# A nanobody against a Lachnospiraceae STAS/SEC14 domain-containing protein

Target, a STAS/SEC14 domain-containing protein from Lachnospiraceae, or possibly one domain of it: MIDLYGIVSIPFLKKSAFTGSFRKMRYRLEKVVVEGEERLKATFWWRDVCWEKVLNDEKHSADFSFDKEGLEKAVAWLNQDYEKENKPEE

Starting nanobody, numbered sequentially along its chain: QVQLVESGGGLVQPGGSLRLSCAASGFPFSYYHMNWYRQVPGQGLEWVTSIISSGRPKYADSVKGRFTVSRDNPKSTVSLQMNSLKPEDTGVYYCMADDDYDDYEDHWGQGTQVTVSS

The predicted pose of the binder on its target:
Amino acid sequence: MIDLYGIVSIPFLKKSAFTGSFRKMRYRLEKVVVEGEERLKATFWWRDVCWEKVLNDEKHSADFSFDKEGLEKAVAWLNQDYEKENKPEE
Amino acid sequence: QVQLVESGGGLVQPGGSLRLSCAASGFPFSYYHMNWYRQVPGQGLEWVTSIISSGRPKYADSVKGRFTVSRDNPKSTVSLQMNSLKPEDTGVYYCMADDDYDDYEDHWGQGTQVTVSS
């Protein structure tokens, strides 16, 4: 299970995207600005390739509030999708 | 004044080892989570490893079994032992300190270059 306690923070995400991995899942957390509102975008993909090489239709994304609560929800979402998507491969 | 100073980078052959060090000053080190990130030019930072204030280490899967992070609170240092290095480990390694109580305070080092090439 992904646990980012003490690893990534909102101040970090203001400066840079965060890319991590858990088993076969690769994932990215980043700040995006949509119509002047800061959002936290979480993306994951299943191949062990970098962000620049993964195809857009292989990316699975959701957005959350850009604050501590949203970061917690983003991590929970990644873990939920990891569990859900392991029915083809574990 | 807060400072984080990384050292120990260099050029090494694949399969080799390096030990990085991060010396901290100007803040209550024992309360902070210490993090190592790396950057390949043109990309965002990739999380490598962390050691939380309680001393529990955490690793990205790409480095598990090869890298070991440790901290020495009396000396205000964190170390990263890197074994079995691969070309894909090449990058600038940054030390970063963060705590649970104030998401608006993070502290960054200047980075140290690690190059893995034959």

All structures here are modeled, and every effect on binding is a prediction drawn from them, not a measurement.

## Positions across the three CDRs

The first step, N35D+K58A, places an acid in the nanobody's CDR1 and removes a long basic side chain from CDR2. The starting design, which is the initial baseline, has no reliable placement on the target, so neither original residue has a known partner. The pair is predicted to diminish binding and is set aside. The variant is also unplaced, and the two effects cannot be separated.

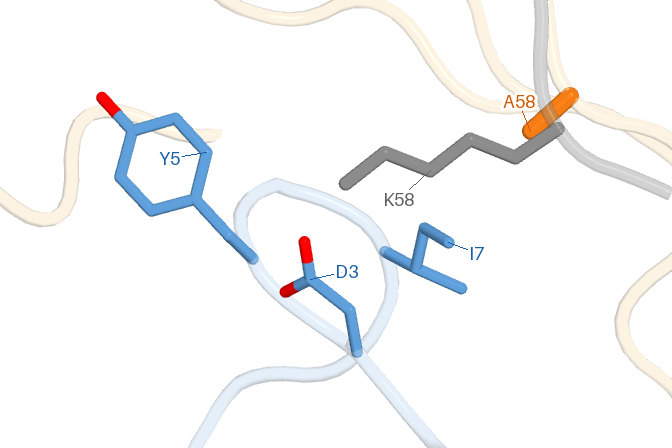
K58A is shown with target residues D3, Y5 and I7, with the old side chain gray, the new one orange and the target's residues blue, as in all close-ups. Each close-up shows one of several predicted models, with close polar atoms joined by dashes; the text follows the consensus of the predictions, so the two can differ.

Y104R exchanges a CDR3 tyrosine, again without assignable contacts, for a positively charged arginine. This swap is predicted to diminish binding, so the tyrosine stays. No dependable structure emerges to say why.

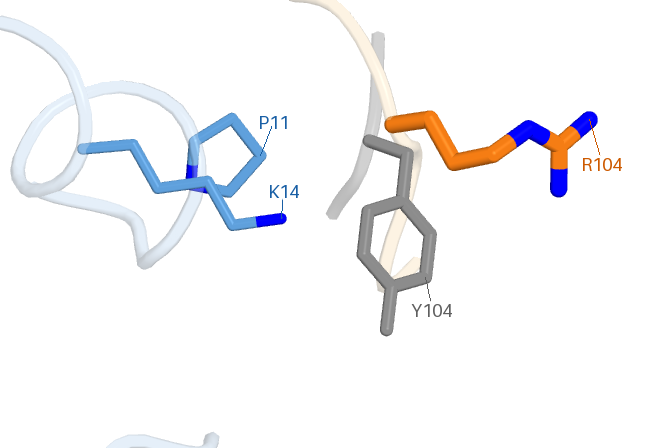
Y104R is shown with target residues P11 and K14.

S50F puts a large aromatic ring in place of a small CDR2 serine whose surroundings are undefined. Predicted binding diminishes, and the swap is dropped. The position may have little room, although the uncertain model cannot show a clash.

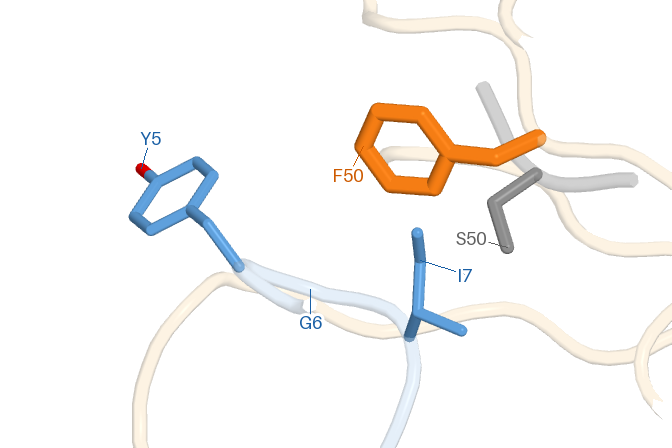
S50F appears beside target residues Y5, G6 and I7.

I52F+D100N turns a branched CDR2 side chain into an aromatic one and neutralizes a CDR3 aspartate, neither with established contacts. Together they are expected to diminish binding and are discarded. The nanobody's placement remains unresolved, leaving the cause open.

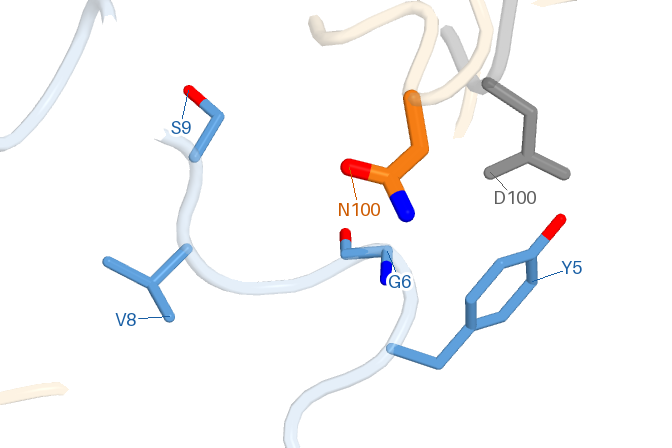
D100N is drawn with target residues Y5, G6, V8 and S9.

The next step takes N35D alone, converting the CDR1 amide, still without a known partner, to a carboxylate of nearly the same shape. It is predicted to diminish binding and is not kept. No contacts can be read, but the similar shapes suggest that the charge, or the loss of a hydrogen-bond donor, is responsible.

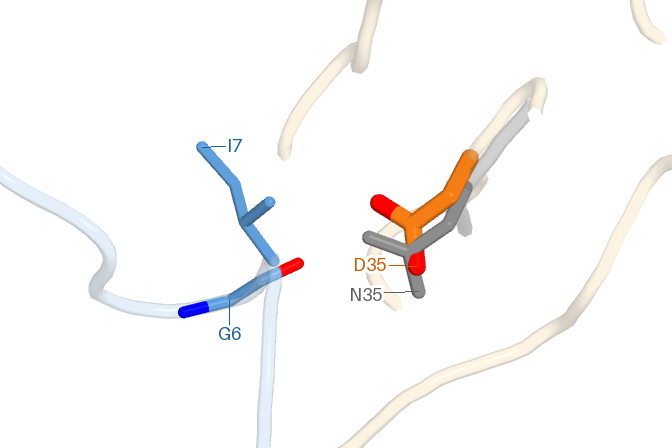
N35D is shown with target residues G6 and I7.

H33K+D103G adds a positive charge to CDR1 and strips an acidic side chain from CDR3, at positions whose contacts are likewise unknown. The models predict diminished binding, and the baseline stands. They offer no settled complex from which to read a reason.

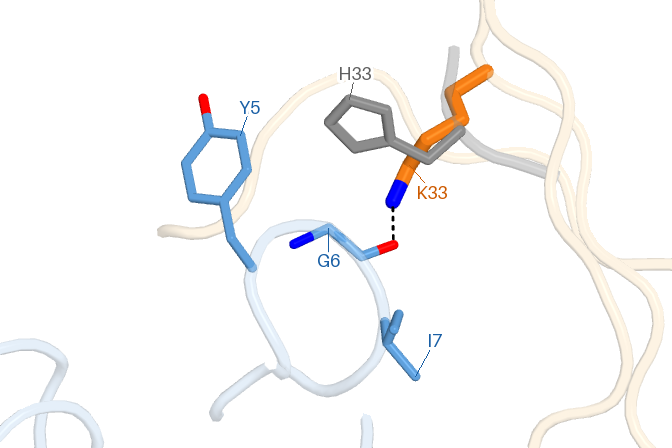
H33K appears with target residues Y5, G6 and I7.

D100P+D103N removes two negative charges from the still unplaced CDR3 and restricts its backbone with a proline. This combination is predicted to diminish binding and is left behind. With no trustworthy interface, stiffness and charge cannot be told apart as causes.

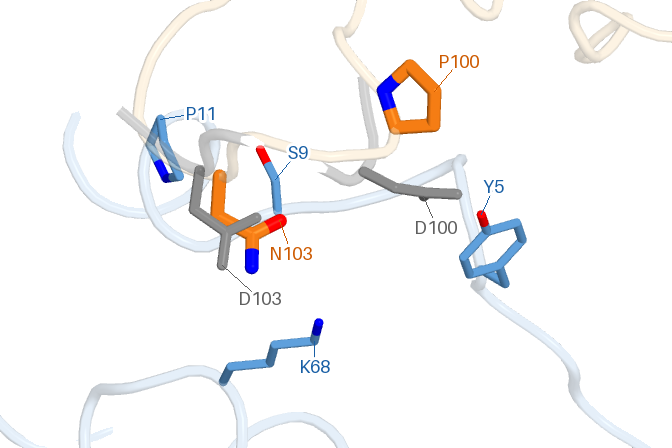
D103N and D100P are drawn with target residues Y5, S9, P11 and K68.

D98W replaces another CDR3 aspartate of undefined contacts with tryptophan. The swap is predicted to boost binding and becomes the baseline. The nanobody now takes up a definite position, with W98 lying against G6, V8 and S9 in the target's N-terminal loop and hydrogen-bonding to the backbone of G6. Glycine leaves the main chain exposed, and a broad, flat indole can cover such a surface while donating a hydrogen bond, which probably explains the gain.

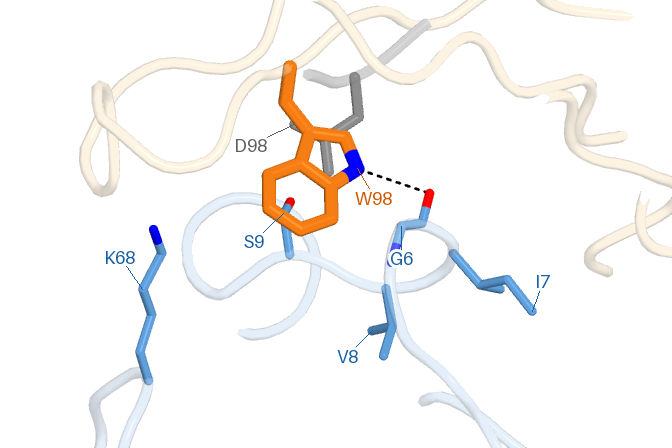
D98W is shown with target residues G6, I7, V8, S9 and K68.

## Around the target's G6 and I7

In N35S+D99N, the CDR1 asparagine being shortened only grazes target G6 and I7, and the CDR3 aspartate has no persistent partner. Predicted binding is essentially unchanged, so neither swap is adopted. S35 and N99 are about as involved as their predecessors. Elsewhere, the nanobody's L45 backbone gains a hydrogen bond to target S16 and its W108 meets target K15, while W98 loses its bond to target G6. These shifts may offset one another.

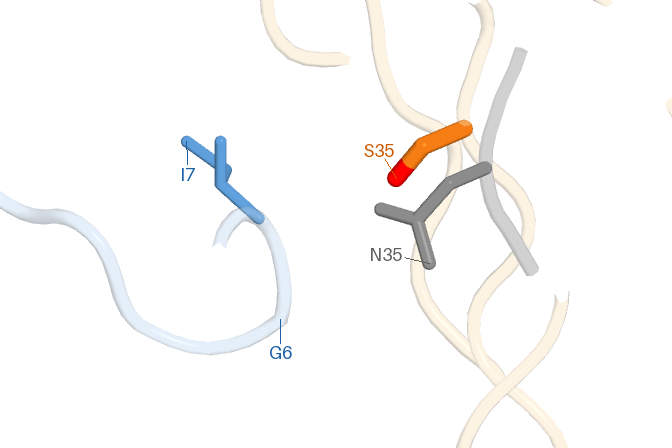
N35S appears beside target residues G6 and I7.

S50M lengthens the CDR2 serine, which in this baseline lightly brushes target G6 and I7. It is predicted to diminish binding and is dropped. The complex loses its defined arrangement. Since flexible methionine and rigid phenylalanine both fare poorly here, limited space is the likely common cause.

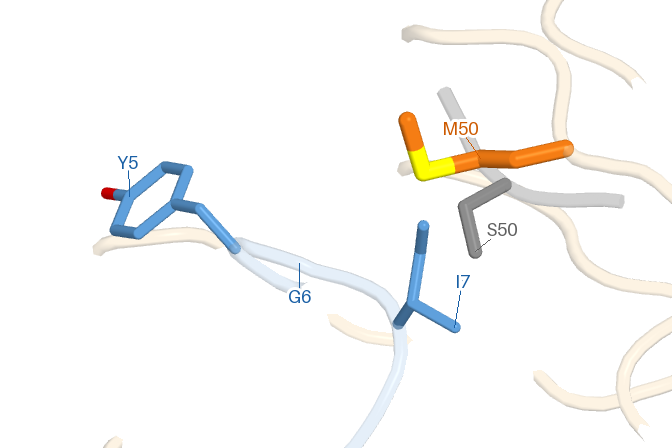
S50M is drawn with target residues Y5, G6 and I7.

S50G+K58A trims two CDR2 side chains. The serine has only that slight contact, whereas K58 forms a salt bridge with target D3, hydrogen-bonds to the backbone of target Y5 and rests on target I7. The pair is predicted to boost binding, and both swaps enter the baseline. G50 just reaches target I7 and A58 still sits against it, but the lysine's polar links are gone, as is a hydrogen bond from the nanobody's Y37 to that isoleucine's backbone. These losses do not explain a gain. Smaller residues may let the target loop settle more comfortably, though neither swap can be credited alone.

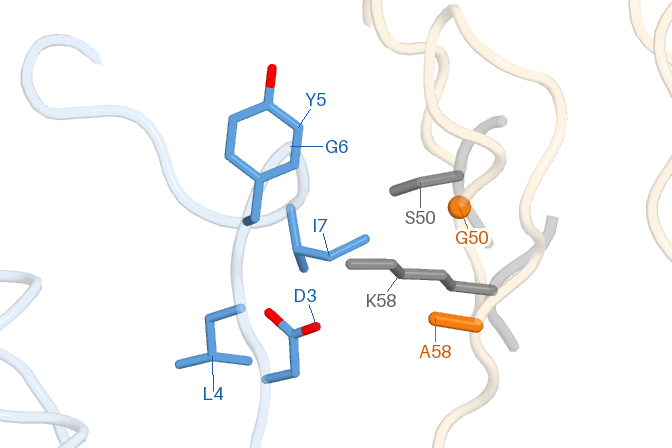
K58A and S50G are shown with target residues D3, L4, Y5, G6 and I7.

N35D returns in this new setting, where the nanobody's asparagine hydrogen-bonds to the backbone of target G6. The swap is predicted to diminish binding sharply, and N35 is retained. The variant has no credible placement. Aspartate cannot donate a hydrogen bond as an amide does, and its charge would be costly to bury against the target's main chain. That reading also fits the tolerance of neutral serine in N35S+D99N.

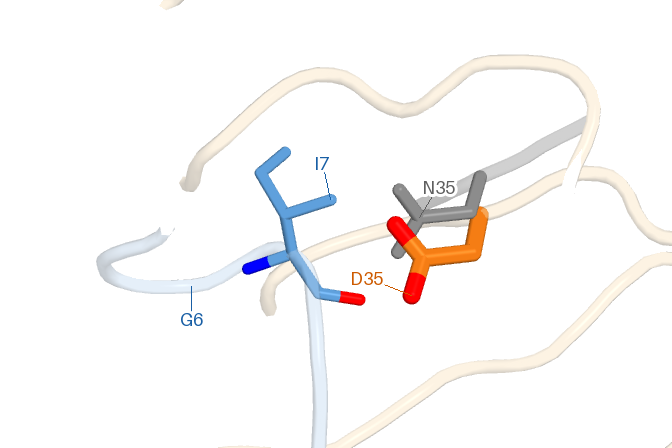
N35D appears with target residues G6 and I7.

N35F+D106F installs aromatic rings at two polar positions. N35 has its bond to target G6, and D106 in CDR3 hydrogen-bonds to target S9 and to the backbone of target F12. Predicted binding diminishes greatly, and the pair is discarded. The models no longer settle on a complex. Phenylalanine cannot make those bonds and needs more room, but either swap could account for the loss.

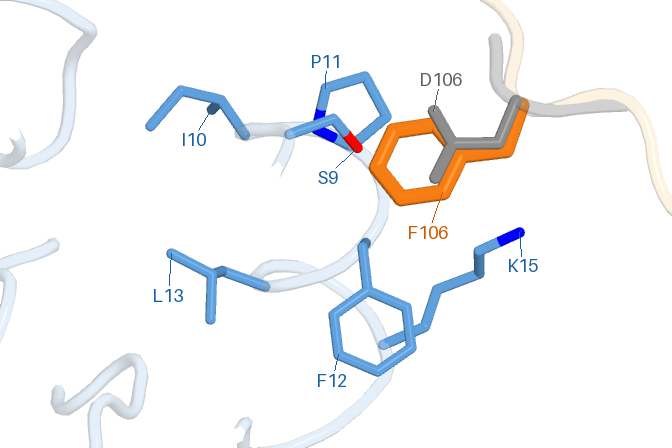
D106F, laid onto the earlier design's pose, is drawn with target residues S9, I10, P11, F12, L13 and K15.

I52Y+D102N alters a CDR2 isoleucine that lies against target Y5 and G6, along with a CDR3 aspartate that has no lasting contact. The step is predicted to diminish binding substantially and is not carried forward. Again the nanobody's position becomes uncertain. A poor fit of the tyrosine ring is plausible, echoing I52F+D100N, although each aromatic swap comes with a second change.

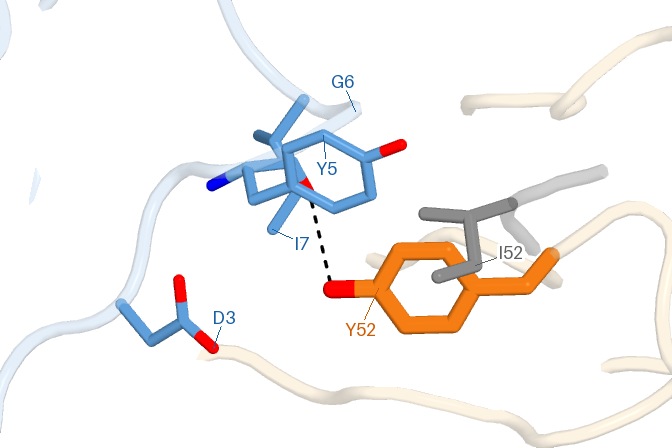
I52Y is shown with target residues D3, Y5, G6 and I7.

## CDR2 and CDR3 along the target's loop and helices

P57T+Y104L replaces a CDR2 proline that makes no regular contact with the target and a CDR3 tyrosine that skims target P11, in a helix. The models predict a boost in binding, and both swaps are kept. T57 remains out of steady contact, and L104 touches target P11 just as lightly. The nanobody's D106 now presses against that proline, while its D61 loses a hydrogen bond to the backbone of target R23. The benefit may come indirectly through loop shape, as the swapped residues' own contacts do not explain it.

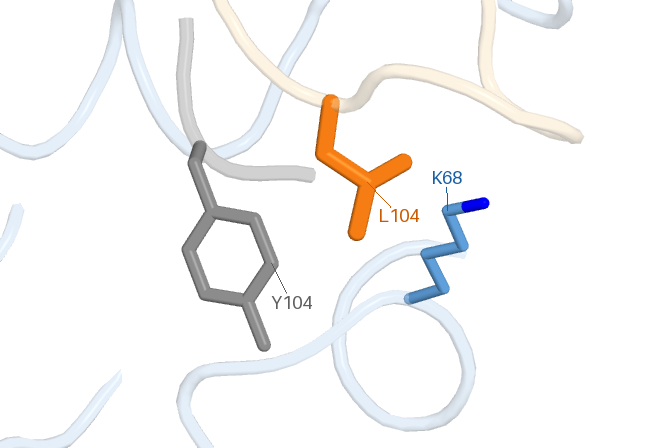
Y104L, with the old binder laid onto the new pose, appears beside target residue K68.

I52G removes the CDR2 side chain that covers target Y5 and G6. On its own it is predicted to diminish binding severely, so the isoleucine stays. G52 has no sustained contact, and the nanobody's D106 also loses its packing against target P11. Deleting the side chain probably leaves a gap and loosens the loop. Taken with the aromatic variants, this suggests a site suited to a medium-sized aliphatic residue.

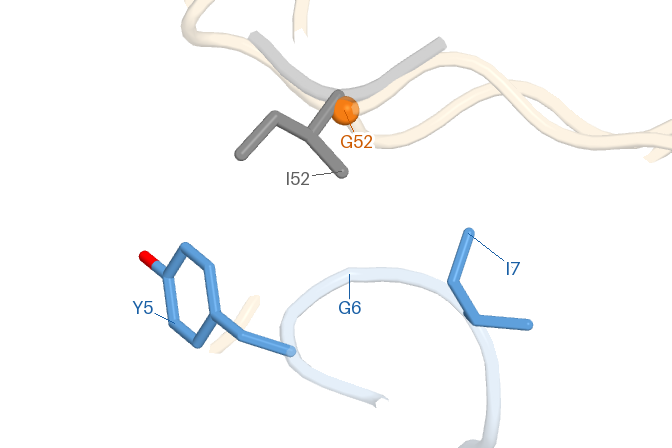
I52G is drawn with target residues Y5, G6 and I7.

G50S+D106G restores the CDR2 serine, where glycine only grazes target I7, and removes the CDR3 aspartate that packs against target P11 and hydrogen-bonds to target S9 and the F12 backbone. The combination is predicted to boost binding and becomes the baseline. S50 now sits against target I7, while G106 keeps only a faint contact with target P11. The nanobody's H33 gains a hydrogen bond to target Y5, and its framework L45 meets target F12 and K15. Meanwhile N35 and W98 lose their bonds to target G6, and W98 its packing on target I7. The interface appears to reseat, perhaps because glycine frees space near the helix, but the two contributions are not isolated.

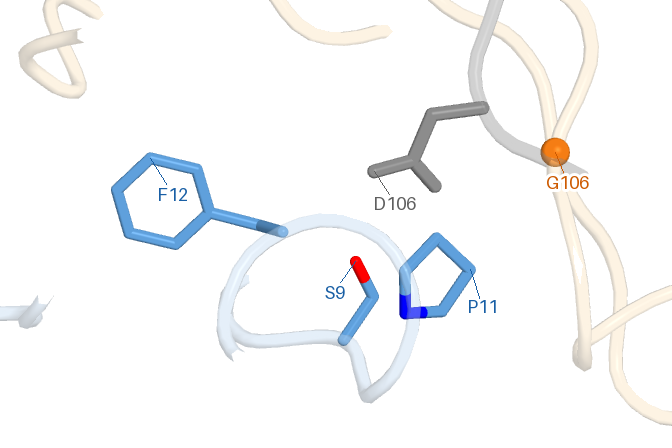
D106G is shown with target residues S9, P11 and F12.

S53Y+D103W enlarges a CDR2 serine with no stable partner and a CDR3 aspartate that brushes target I10, P11 and K68. Binding is predicted to stay about level, and the baseline is retained. Y53 reaches target Y5, and W103 lies against target I10, D67 and K68. The nanobody's M96 also meets target P11, and its D100 backbone hydrogen-bonds to target K68. The added contacts bring no net predicted benefit, possibly because they lie at the exposed rim.

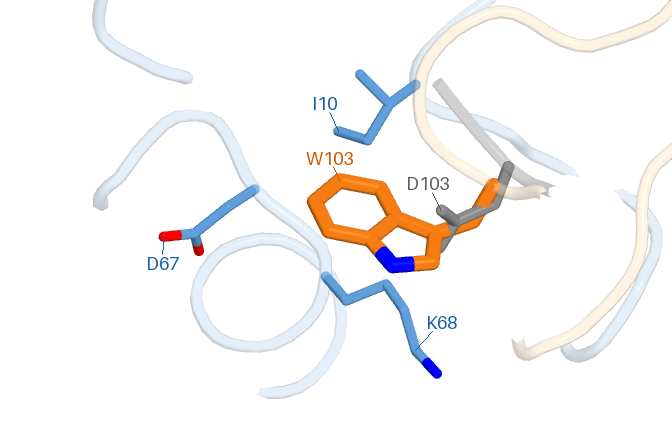
D103W appears with target residues I10, D67 and K68.

A58H puts an imidazole ring where the CDR2 alanine rests on target I7. The swap is predicted to diminish binding steeply and is dropped. H58 still contacts target I7, but the nanobody's S50 no longer does, and its R56 loses both a salt bridge and a backbone hydrogen bond with target D3. New hydrogen bonds from S50 to the target's G6 backbone and from the D100 backbone to target K68 apparently fail to compensate. A rigid ring may displace CDR2 in a way that alanine and flexible lysine do not.

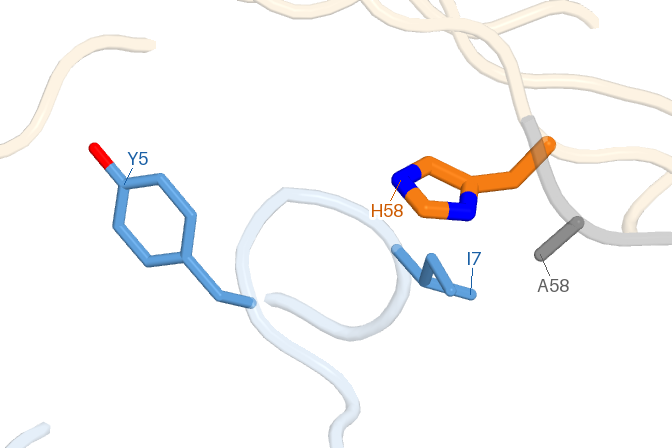
A58H is drawn with target residues Y5 and I7.

## The assembled interface

The best design overall is the baseline reached with G50S+D106G, which differs from the start by P57T+K58A+D98W+Y104L+D106G. It is predicted to bind far better than the starting nanobody, with a confidently modeled interface.

Its sequence is: QVQLVESGGGLVQPGGSLRLSCAASGFPFSYYHMNWYRQVPGQGLEWVTSIISSGRTAYADSVKGRFTVSRDNPKSTVSLQMNSLKPEDTGVYYCMAWDDYDDLEGHWGQGTQVTVSS

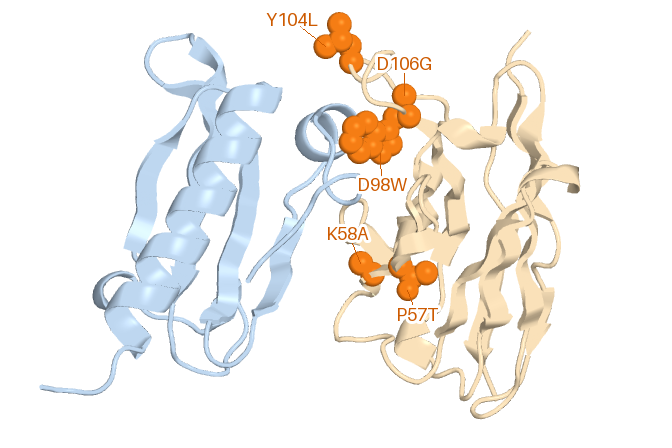
The whole final complex is shown with the target pale blue, the binder pale orange and the side chains that differ from the start as orange spheres.

The predictions favor a binder that closely covers the target's N-terminal loop. The clearest supports are a broad aromatic at binder position 98, over target G6 and S9, and a branched aliphatic at 52, over target Y5 and G6. Small side chains at binder positions 50 and 58 suit target I7, which the framework's W47 also covers, along with target F18. In the final model, the binder's H33 and D100 hydrogen-bond to target Y5, and its R56 supplies a positive charge for target D3.

Along the adjoining helix, the binder's framework residues Y37, L45 and W108 provide hydrophobic surface for target F12 and K15. Its acidic E105 and the L104 backbone engage target K14, while the L45 backbone and D61 hydrogen-bond to target S16 and S21, respectively. Glycine at binder position 106 is favored, though only as part of a pair.

The models argue against an acid at binder position 35, bulk at 50, glycine at 52 and histidine at 58. Aromatic rings at 35, 52 and 106 are also suspect, on the weaker evidence of paired swaps. Overall, the predictions favor a snug fit around target Y5, G6 and I7 over simply adding contacts at the edges.